# Minibinder variants against a Myroides peroxiredoxin

The target is thioredoxin-dependent peroxiredoxin from Myroides.

Target sequence: MKDIKQELEAISVGMQSQVPTETLNAFGQSIADLQTIEFGKTSEEGMQFSGVAVLSEDGREISVLDLFQGKRMLVSFVRGSWCPFCNVEIGHLLAYYEELKAMNVEVMVISPMNIEAIKQWKVDMGMPFTIAQDKELKLSKSLGIDFELQDFVQPHYEALGIDVKAINDTEKAELVLPAVFLLDENGSITYRYMDVNYGNRLDLKEVIAKLS

Starting binder sequence: MTIEEGKEVLRPKAEKIAAAMVRELEEIKRKNGGGFEGKKKYKAAFDKLVKQFKFKIFLVYVEMDPDDDPPDEDMVQLIEQVYEDNPELRNML

Structure prediction before any mutation:
Amino acid sequence: MKDIKQELEAISVGMQSQVPTETLNAFGQSIADLQTIEFGKTSEEGMQFSGVAVLSEDGREISVLDLFQGKRMLVSFVRGSWCPFCNVEIGHLLAYYEELKAMNVEVMVISPMNIEAIKQWKVDMGMPFTIAQDKELKLSKSLGIDFELQDFVQPHYEALGIDVKAINDTEKAELVLPAVFLLDENGSITYRYMDVNYGNRLDLKEVIAKLS
Amino acid sequence: MTIEEGKEVLRPKAEKIAAAMVRELEEIKRKNGGGFEGKKKYKAAFDKLVKQFKFKIFLVYVEMDPDDDPPDEDMVQLIEQVYEDNPELRNML
Repeated sequence: MKDIKQELEAISVGMQSQVPTETLNAFGQSIADLQTIEFGKTSEEGMQFSGVAVLSEDGREISVLDLFQGKRMLVSFVRGSWCPFCNVEIGHLLAYYEELKAMNVEVMVISPMNIEAIKQWKVDMGMPFTIAQDKELKLSKSLGIDFELQDFVQPHYEALGIDVKAINDTEKAELVLPAVFLLDENGSITYRYMDVNYGNRLDLKEVIAKLS
Repeated sequence: MTIEEGKEVLRPKAEKIAAAMVRELEEIKRKNGGGFEGKKKYKAAFDKLVKQFKFKIFLVYVEMDPDDDPPDEDMVQLIEQVYEDNPELRNML
């Protein structure tokens, strides 16, 4: 299996050739500004995971805590199918999915994207795990991992054809930080990865070694 | 997946993206006509959509093979195919 850091670097290099420099600079400034904000105060390790409902791909409201009762869980928050780094992360999850299942760890992916986009993404990537919509980012907000895109960067998302409000069905251009939570059998957070720099993702190989 | 198998999956997705681009450009032309101002608005929209097309094709490559680097040559071929299959795009260059 390829090193996820190498894949993420390849995506960053590809972005330099496919995305205007002005837009890349705006993305970099957006990340820098967000790094001054403290996120995740309500979702620290040792806390109970939020019971706020998400929308399953069949349109039913479900709580993460109720869905996999009695099993450990890996819950990954991703920005959406329009994000190349998120697609690398999904590929990484696919590569480790059977190993996580063998360790009695269930996988769930959560995105603010509307249900139609989520269903298409699941088909396109061949996802064998649950993916659900965080409608209006309610779950992300309860975990303290949401933010509104700064005004200066929003035109650069539009320049790439990314209509955040439309794809998320929200009035404001809101996104989630890439984050991964490990939950024990009782829904307590035993490990958290979270990064303002959406070009970084958790290397599951290191986490799996700890769980063994 | 071979390069040729990847191109067969990629081609229908690229054609769908191109068709949506062409429809948007046709609507701009319809709304603004073929005069000087209409051609100016069409060219501006075309330049914007070319950038969006490049990014969307890049995403299709990442989606198809998230473990491998995207091949630059395949992206170039798809852009050229879009121009060959959509004369409206070539005529506005």

Every structure here is predicted, and every binding outcome is computed from those models rather than measured.

## Variant 1: Glu63→Met and Val76→Pro

With Glu63→Met in binder helix 2 and Val76→Pro in helix 3, predicted affinity rises sharply over the starting design. Glu63 lies against target Asp124 and Met125, putting negative charges close together. Met63 keeps the Met125 contact and reaches target Asn87, plausibly relieving that repulsion.

Pro76 meets target Ser17, whereas valine has no consistent partner. Binder Val62, Asp72 and Met75 also gain contacts with target Asn87, Ala10 and Gly14, respectively. The mutations cannot be credited separately, and both carry forward in the incumbent, the best design so far.

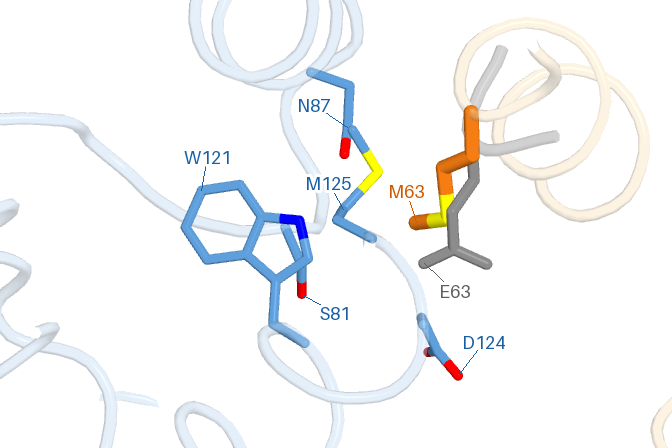
Glu63→Met, with the old side chain gray, the new one orange, and target residues including Asn87, Asp124 and Met125 blue. Each close-up shows one of several predicted models, with close polar atoms joined by dashes; the description keeps to bonds found in a majority of the models.

## Variant 2: Lys48→Met and Pro76→Gln

Lys48→Met and Pro76→Gln together are predicted to be strongly deleterious, so the incumbent stays. At position 48 in binder helix 2, either side chain only grazes target Glu158 and Ala159. Gln76 gives up proline's contact with target Ser17, which makes it the likelier cause. Among other shifts, binder Gln52 loses its hydrogen bond to the target Ala159 backbone, and binder Asp72 leaves target Ala10.

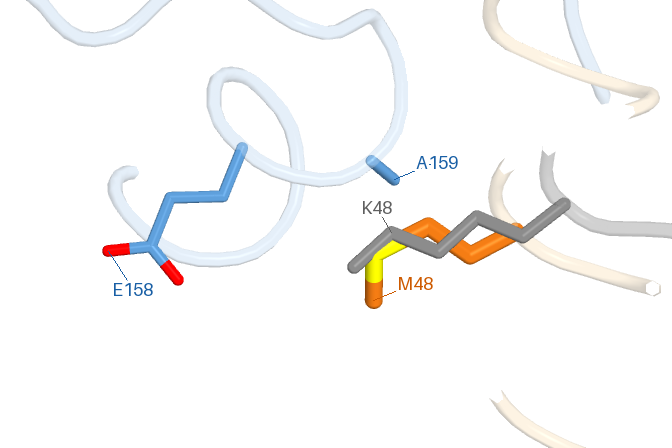
Lys48→Met beside target Glu158 and Ala159.

## Variant 3: Lys13→Arg and Gln52→Met

Computed binding goes down steeply with Lys13→Arg and Gln52→Met. In binder helix 1, Lys13 forms a salt bridge with target Asp124, which arginine fails to keep despite having the same charge. In helix 2, Met52 still lies against target Ala159, Leu160 and Gly161, but lacks the amide that donates a hydrogen bond to the Ala159 backbone. Either polar loss could contribute.

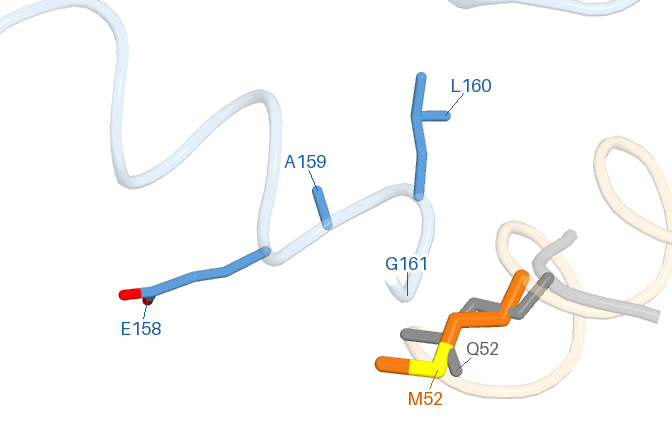
Gln52→Met with target Glu158, Ala159, Leu160 and Gly161.

## Variant 4: Gln52→Phe and Pro66→Arg

Combining Gln52→Phe with Pro66→Arg makes the modelled interface deteriorate severely. No reliable placement of the binder emerges, so the new contacts are unknown. Phenylalanine cannot reproduce glutamine's side-chain hydrogen bond to target Ala159. Binder Pro66 only brushes target Glu7, although its ring may help shape the loop after helix 2.

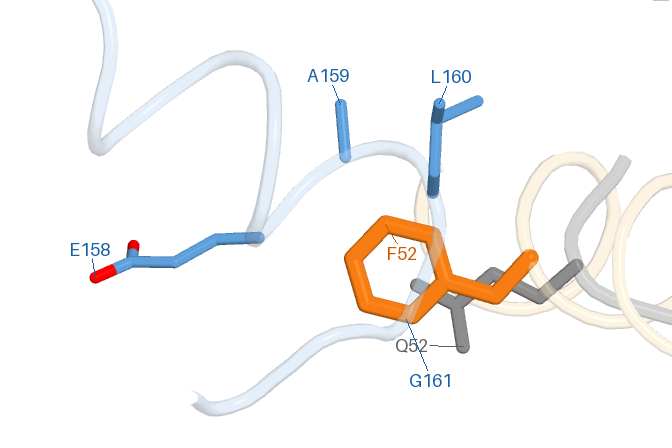
Gln52→Phe near the target segment from Glu158 to Gly161.

## Variant 5: Lys54→Glu and Leu59→Phe

Predicted affinity falls far below the incumbent's with Lys54→Glu and Leu59→Phe, both in helix 2. Lys54 is marginally in contact with target Gln18, while Leu59 rests against target Trp82 and Pro84. The variant's complex is too uncertain to interpret. A bulky ring may fit poorly at position 59, but the charge reversal could also matter.

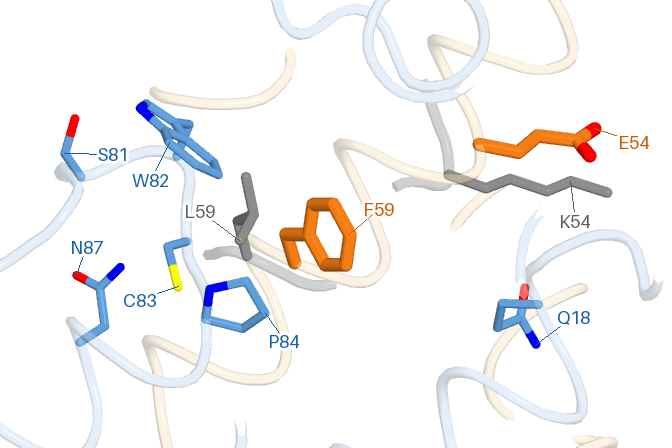
Leu59→Phe and Lys54→Glu, with target residues including Gln18, Trp82 and Pro84.

## Variant 6: Val50→Ile and Gln52→Arg

Val50→Ile and Gln52→Arg bring a large decrease in predicted affinity. Position 50 in helix 2 has no regular target partner before or after. Arg52 stays against target Leu160 and Gly161, but its hydrogen bond to Ala159 comes from its own backbone.

The binder gains contacts through Lys51 and Phe55, while its Val62, Asp72 and Met75 lose those with target Asn87, Ala10 and Gly14. This suggests a shift in seating that costs more than it gains.

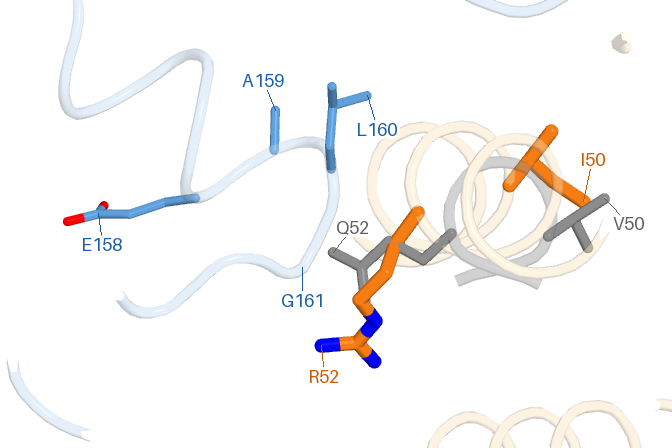
Gln52→Arg and Val50→Ile, shown with target Glu158 through Gly161.

## Variant 7: Gln52→Met and Phe58→Arg

The pairing of Gln52→Met and Phe58→Arg is predicted to be highly deleterious. In the incumbent, Phe58 projects from helix 2 onto target Ile11, Gly14, Met15, Gln18 and Pro84. That largely nonpolar patch probably suits an aromatic ring better than a charged group, and methionine also removes the amide at binder position 52. The model offers no dependable arrangement in which to check either explanation.

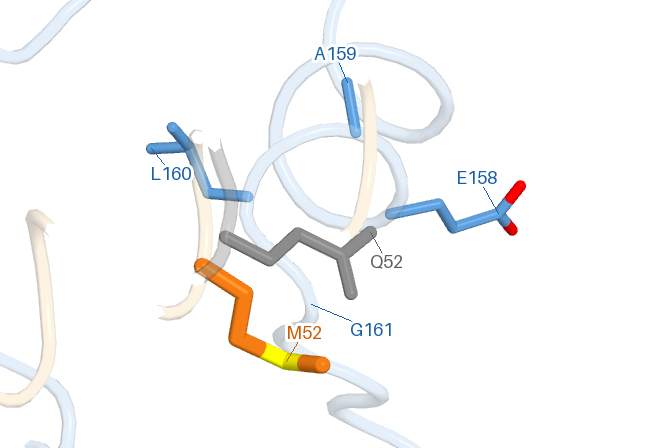
Gln52→Met near target Glu158 through Gly161, with the variant superimposed on the earlier design's pose.

## Variant 8: Lys48→Arg and Val62→Ile

With Lys48→Arg and Val62→Ile, computed binding goes down substantially. Arg48 loses lysine's faint contact with target Glu158 and Ala159. Farther along helix 2, Ile62 keeps target Ile11 and Pro84 but loses Asn87. The binder's Gln52 hydrogen bond and its Asp72 and Met75 contacts also disappear. One possible reading is that the extra carbon at position 62 nudges the binder out of place.

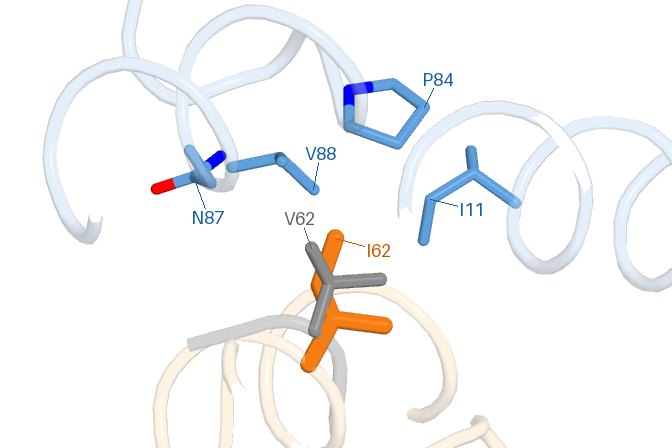
Val62→Ile among target Ile11, Pro84, Asn87 and Val88.

## Variant 9: Phe55→Ala and Phe58→Arg

Predicted affinity decreases greatly when Phe55→Ala accompanies Phe58→Arg. Phe55 in helix 2 covers target Val19 and Leu160, and Phe58 covers the target patch around Ile11 and Met15. Removing both rings probably strips away much of the hydrophobic interface, though the variant cannot be positioned well enough to show new contacts.

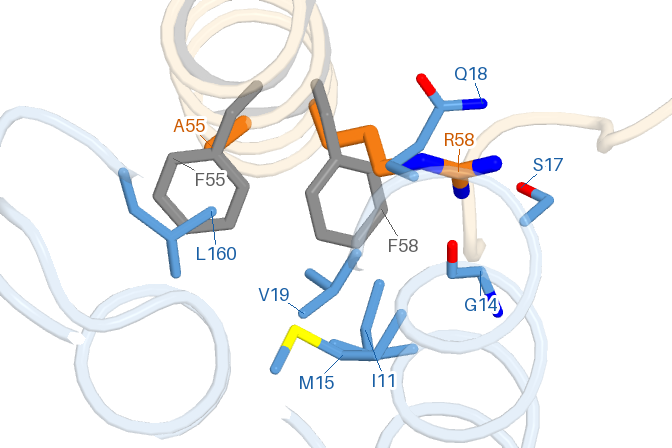
Phe58→Arg and Phe55→Ala overlaid on the earlier design's pose, with target residues including Ile11, Met15, Val19 and Leu160.

## Variant 10: Lys13→Glu and Leu59→Gln

The modelled interface deteriorates markedly under Lys13→Glu and Leu59→Gln. Glu13 loses the salt bridge to target Asp124. Gln59 remains against target Trp82 and gains a hydrogen bond to its backbone, but no longer meets Pro84. The new bond apparently does not offset these losses, which extend to the binder's Gln52 hydrogen bond and its Asp72 and Met75 contacts.

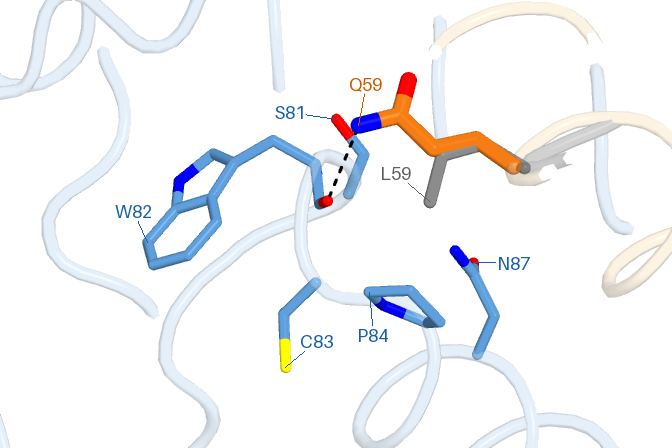
Leu59→Gln beside target Ser81, Trp82, Cys83, Pro84 and Asn87.

## Variant 11: Gln52→Leu and Val62→Lys

Gln52→Leu plus Val62→Lys sends computed binding far down. No trustworthy bound geometry results, leaving only the old contacts as a guide. Leucine cannot supply glutamine's hydrogen bond to target Ala159, and lysine brings a long, charged side chain where valine fits against target Ile11, Pro84 and Asn87. Both are plausible liabilities.

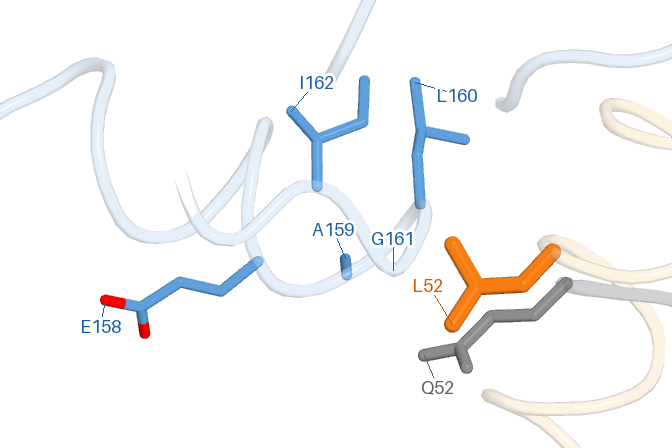
Gln52→Leu near target Glu158 through Ile162, with the variant placed on the earlier design's pose.

## Variant 12: Lys13→Arg and Met75→Gln

For Lys13→Arg with Met75→Gln, predicted affinity falls sharply. This time Arg13 keeps the salt bridge to target Asp124. Gln75 gives up methionine's contact with target Gly14 and only skims Gln18. Binder Asp72 and Pro76 also lose their partners, and the Gln52 hydrogen bond goes. Glycine leaves a helix surface open to close packing, which methionine may exploit better than polar glutamine.

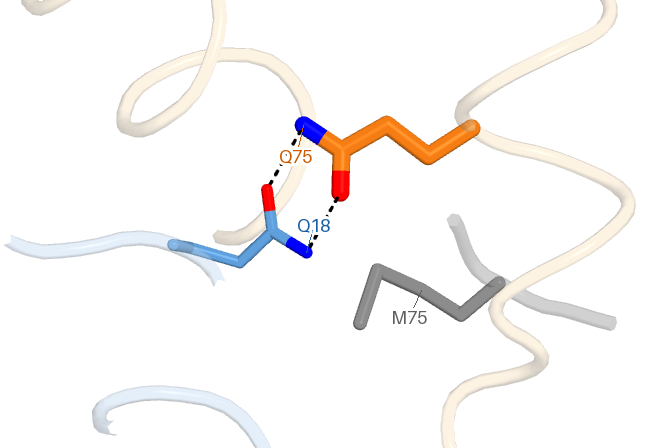
Met75→Gln beside target Gln18, with the old binder superimposed on the new pose.

## Variant 13: Val60→Ala and Asp72→Pro

Val60→Ala and Asp72→Pro are jointly predicted to be beneficial, and this variant becomes the incumbent. Position 60 in helix 2 has no persistent target contact in either form, and Pro72 meets target Ala10 just as aspartate does. The contacts therefore do not explain the gain. Proline might steady the beginning of helix 3 or offer a less polar surface, but a contribution from Ala60 cannot be excluded.

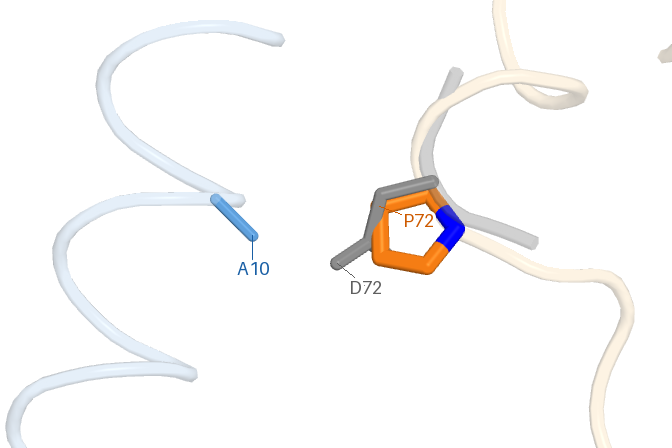
Asp72→Pro next to target Ala10.

## Variant 14: Lys56→His and Pro76→Tyr

Against the new incumbent, Lys56→His and Pro76→Tyr produce a large fall in predicted affinity. His56 in helix 2 adds a hydrogen bond to the target Leu160 backbone, where lysine has no stable contact. Tyr76 only grazes target Ser17 and Gln18, replacing proline's closer fit against Ser17. As in variant 2, losing the compact, rigid proline may be the main cost.

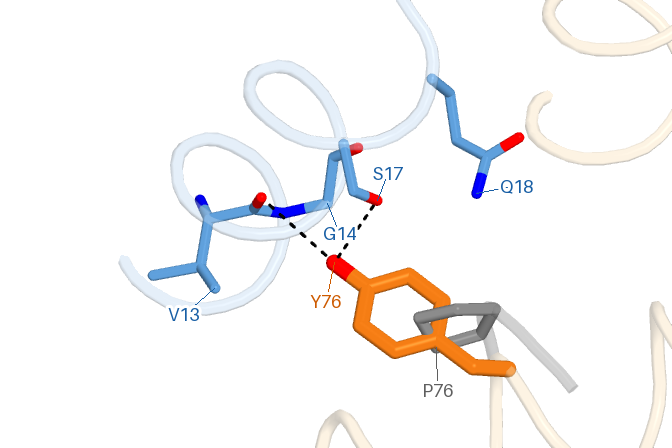
Pro76→Tyr with target Val13, Gly14, Ser17 and Gln18.

## Variant 15: Lys51→Leu and Asp69→Arg

The modelled interface improves with Lys51→Leu and Asp69→Arg, and both enter the incumbent. In helix 2, Lys51 scarcely reaches target Pro20, whereas leucine settles against Pro20 and Leu160, extending the nonpolar contact. In the binder loop, Asp69 has no lasting partner, while Arg69 forms a salt bridge with target Glu7. Binder Pro66 also gains contact with target Met1. Better packing and complementary charge may both contribute.

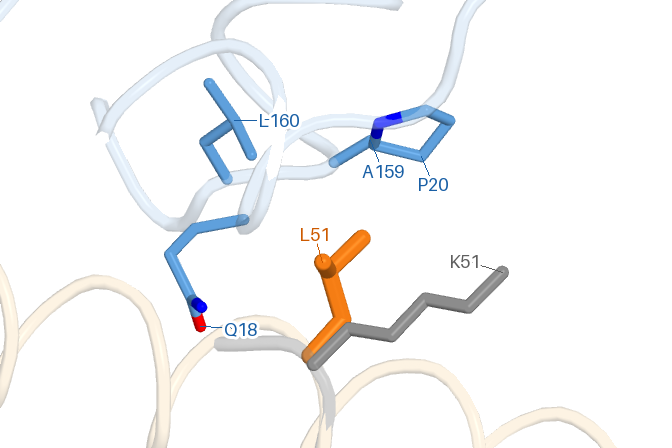
Lys51→Leu among target Gln18, Pro20, Ala159 and Leu160.

## Variant 16: Leu51→Tyr and Gln52→Arg

Predicted affinity decreases with Leu51→Tyr and Gln52→Arg, so neither is kept. Tyr51 retains target Pro20 but loses Leu160. Arg52 still lies against target Leu160 and Gly161, without the hydrogen bonds that the incumbent's Gln52 makes to the Glu158 and Ala159 backbone. Each larger side chain seems to do only part of its predecessor's job.

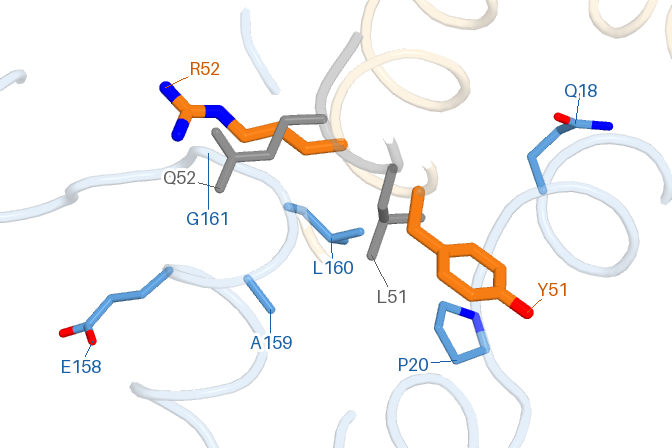
Gln52→Arg and Leu51→Tyr, with target Gln18, Pro20 and Glu158 through Gly161.

## Final design

Variant 15 is the best overall, with predicted affinity far above that of the start. It carries Lys51→Leu, Val60→Ala, Glu63→Met, Asp69→Arg, Asp72→Pro and Val76→Pro, and its interface is modelled with confidence.

Final binder sequence: MTIEEGKEVLRPKAEKIAAAMVRELEEIKRKNGGGFEGKKKYKAAFDKLVLQFKFKIFLAYVMMDPDDRPPPEDMPQLIEQVYEDNPELRNML

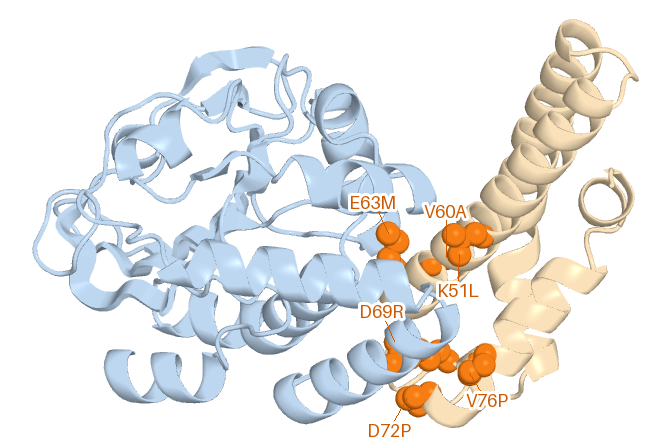
The final complex, with the target pale blue, the binder pale orange, and side chains that differ from the start as orange spheres.

## What the predictions favor

Because mutations come in pairs, preferences at single positions are inferences. The predictions favor a mostly hydrophobic face on binder helix 2. Aromatic Phe55 covers target Val19, Pro84 and Leu160, and Phe58 covers the patch around target Ile11 and Met15. Aliphatic binder residues surround them: Leu51 against target Pro20 and Leu160, Leu59 against Trp82 and Pro84, a small Val62 against Ile11, Pro84 and Asn87, and an uncharged Met63 against Asn87 and Met125.

Polar residues are favored where they have specific partners. Binder Gln52 hydrogen-bonds to the target backbone at Glu158 and Ala159, and every variant replacing it has lower predicted affinity. Binder Arg69 complements target Glu7. On helix 3, the models favor nonpolar Pro72, Met75 and Pro76 along target Ala10, Gly14 and Ser17.

The predictions argue against acidic side chains near target Asp124 or Glu7, charged or polar residues within the hydrophobic face, and extra bulk at binder positions 59, 62 and 76. They also disfavor the variants that gain a hydrogen bond while giving up established packing.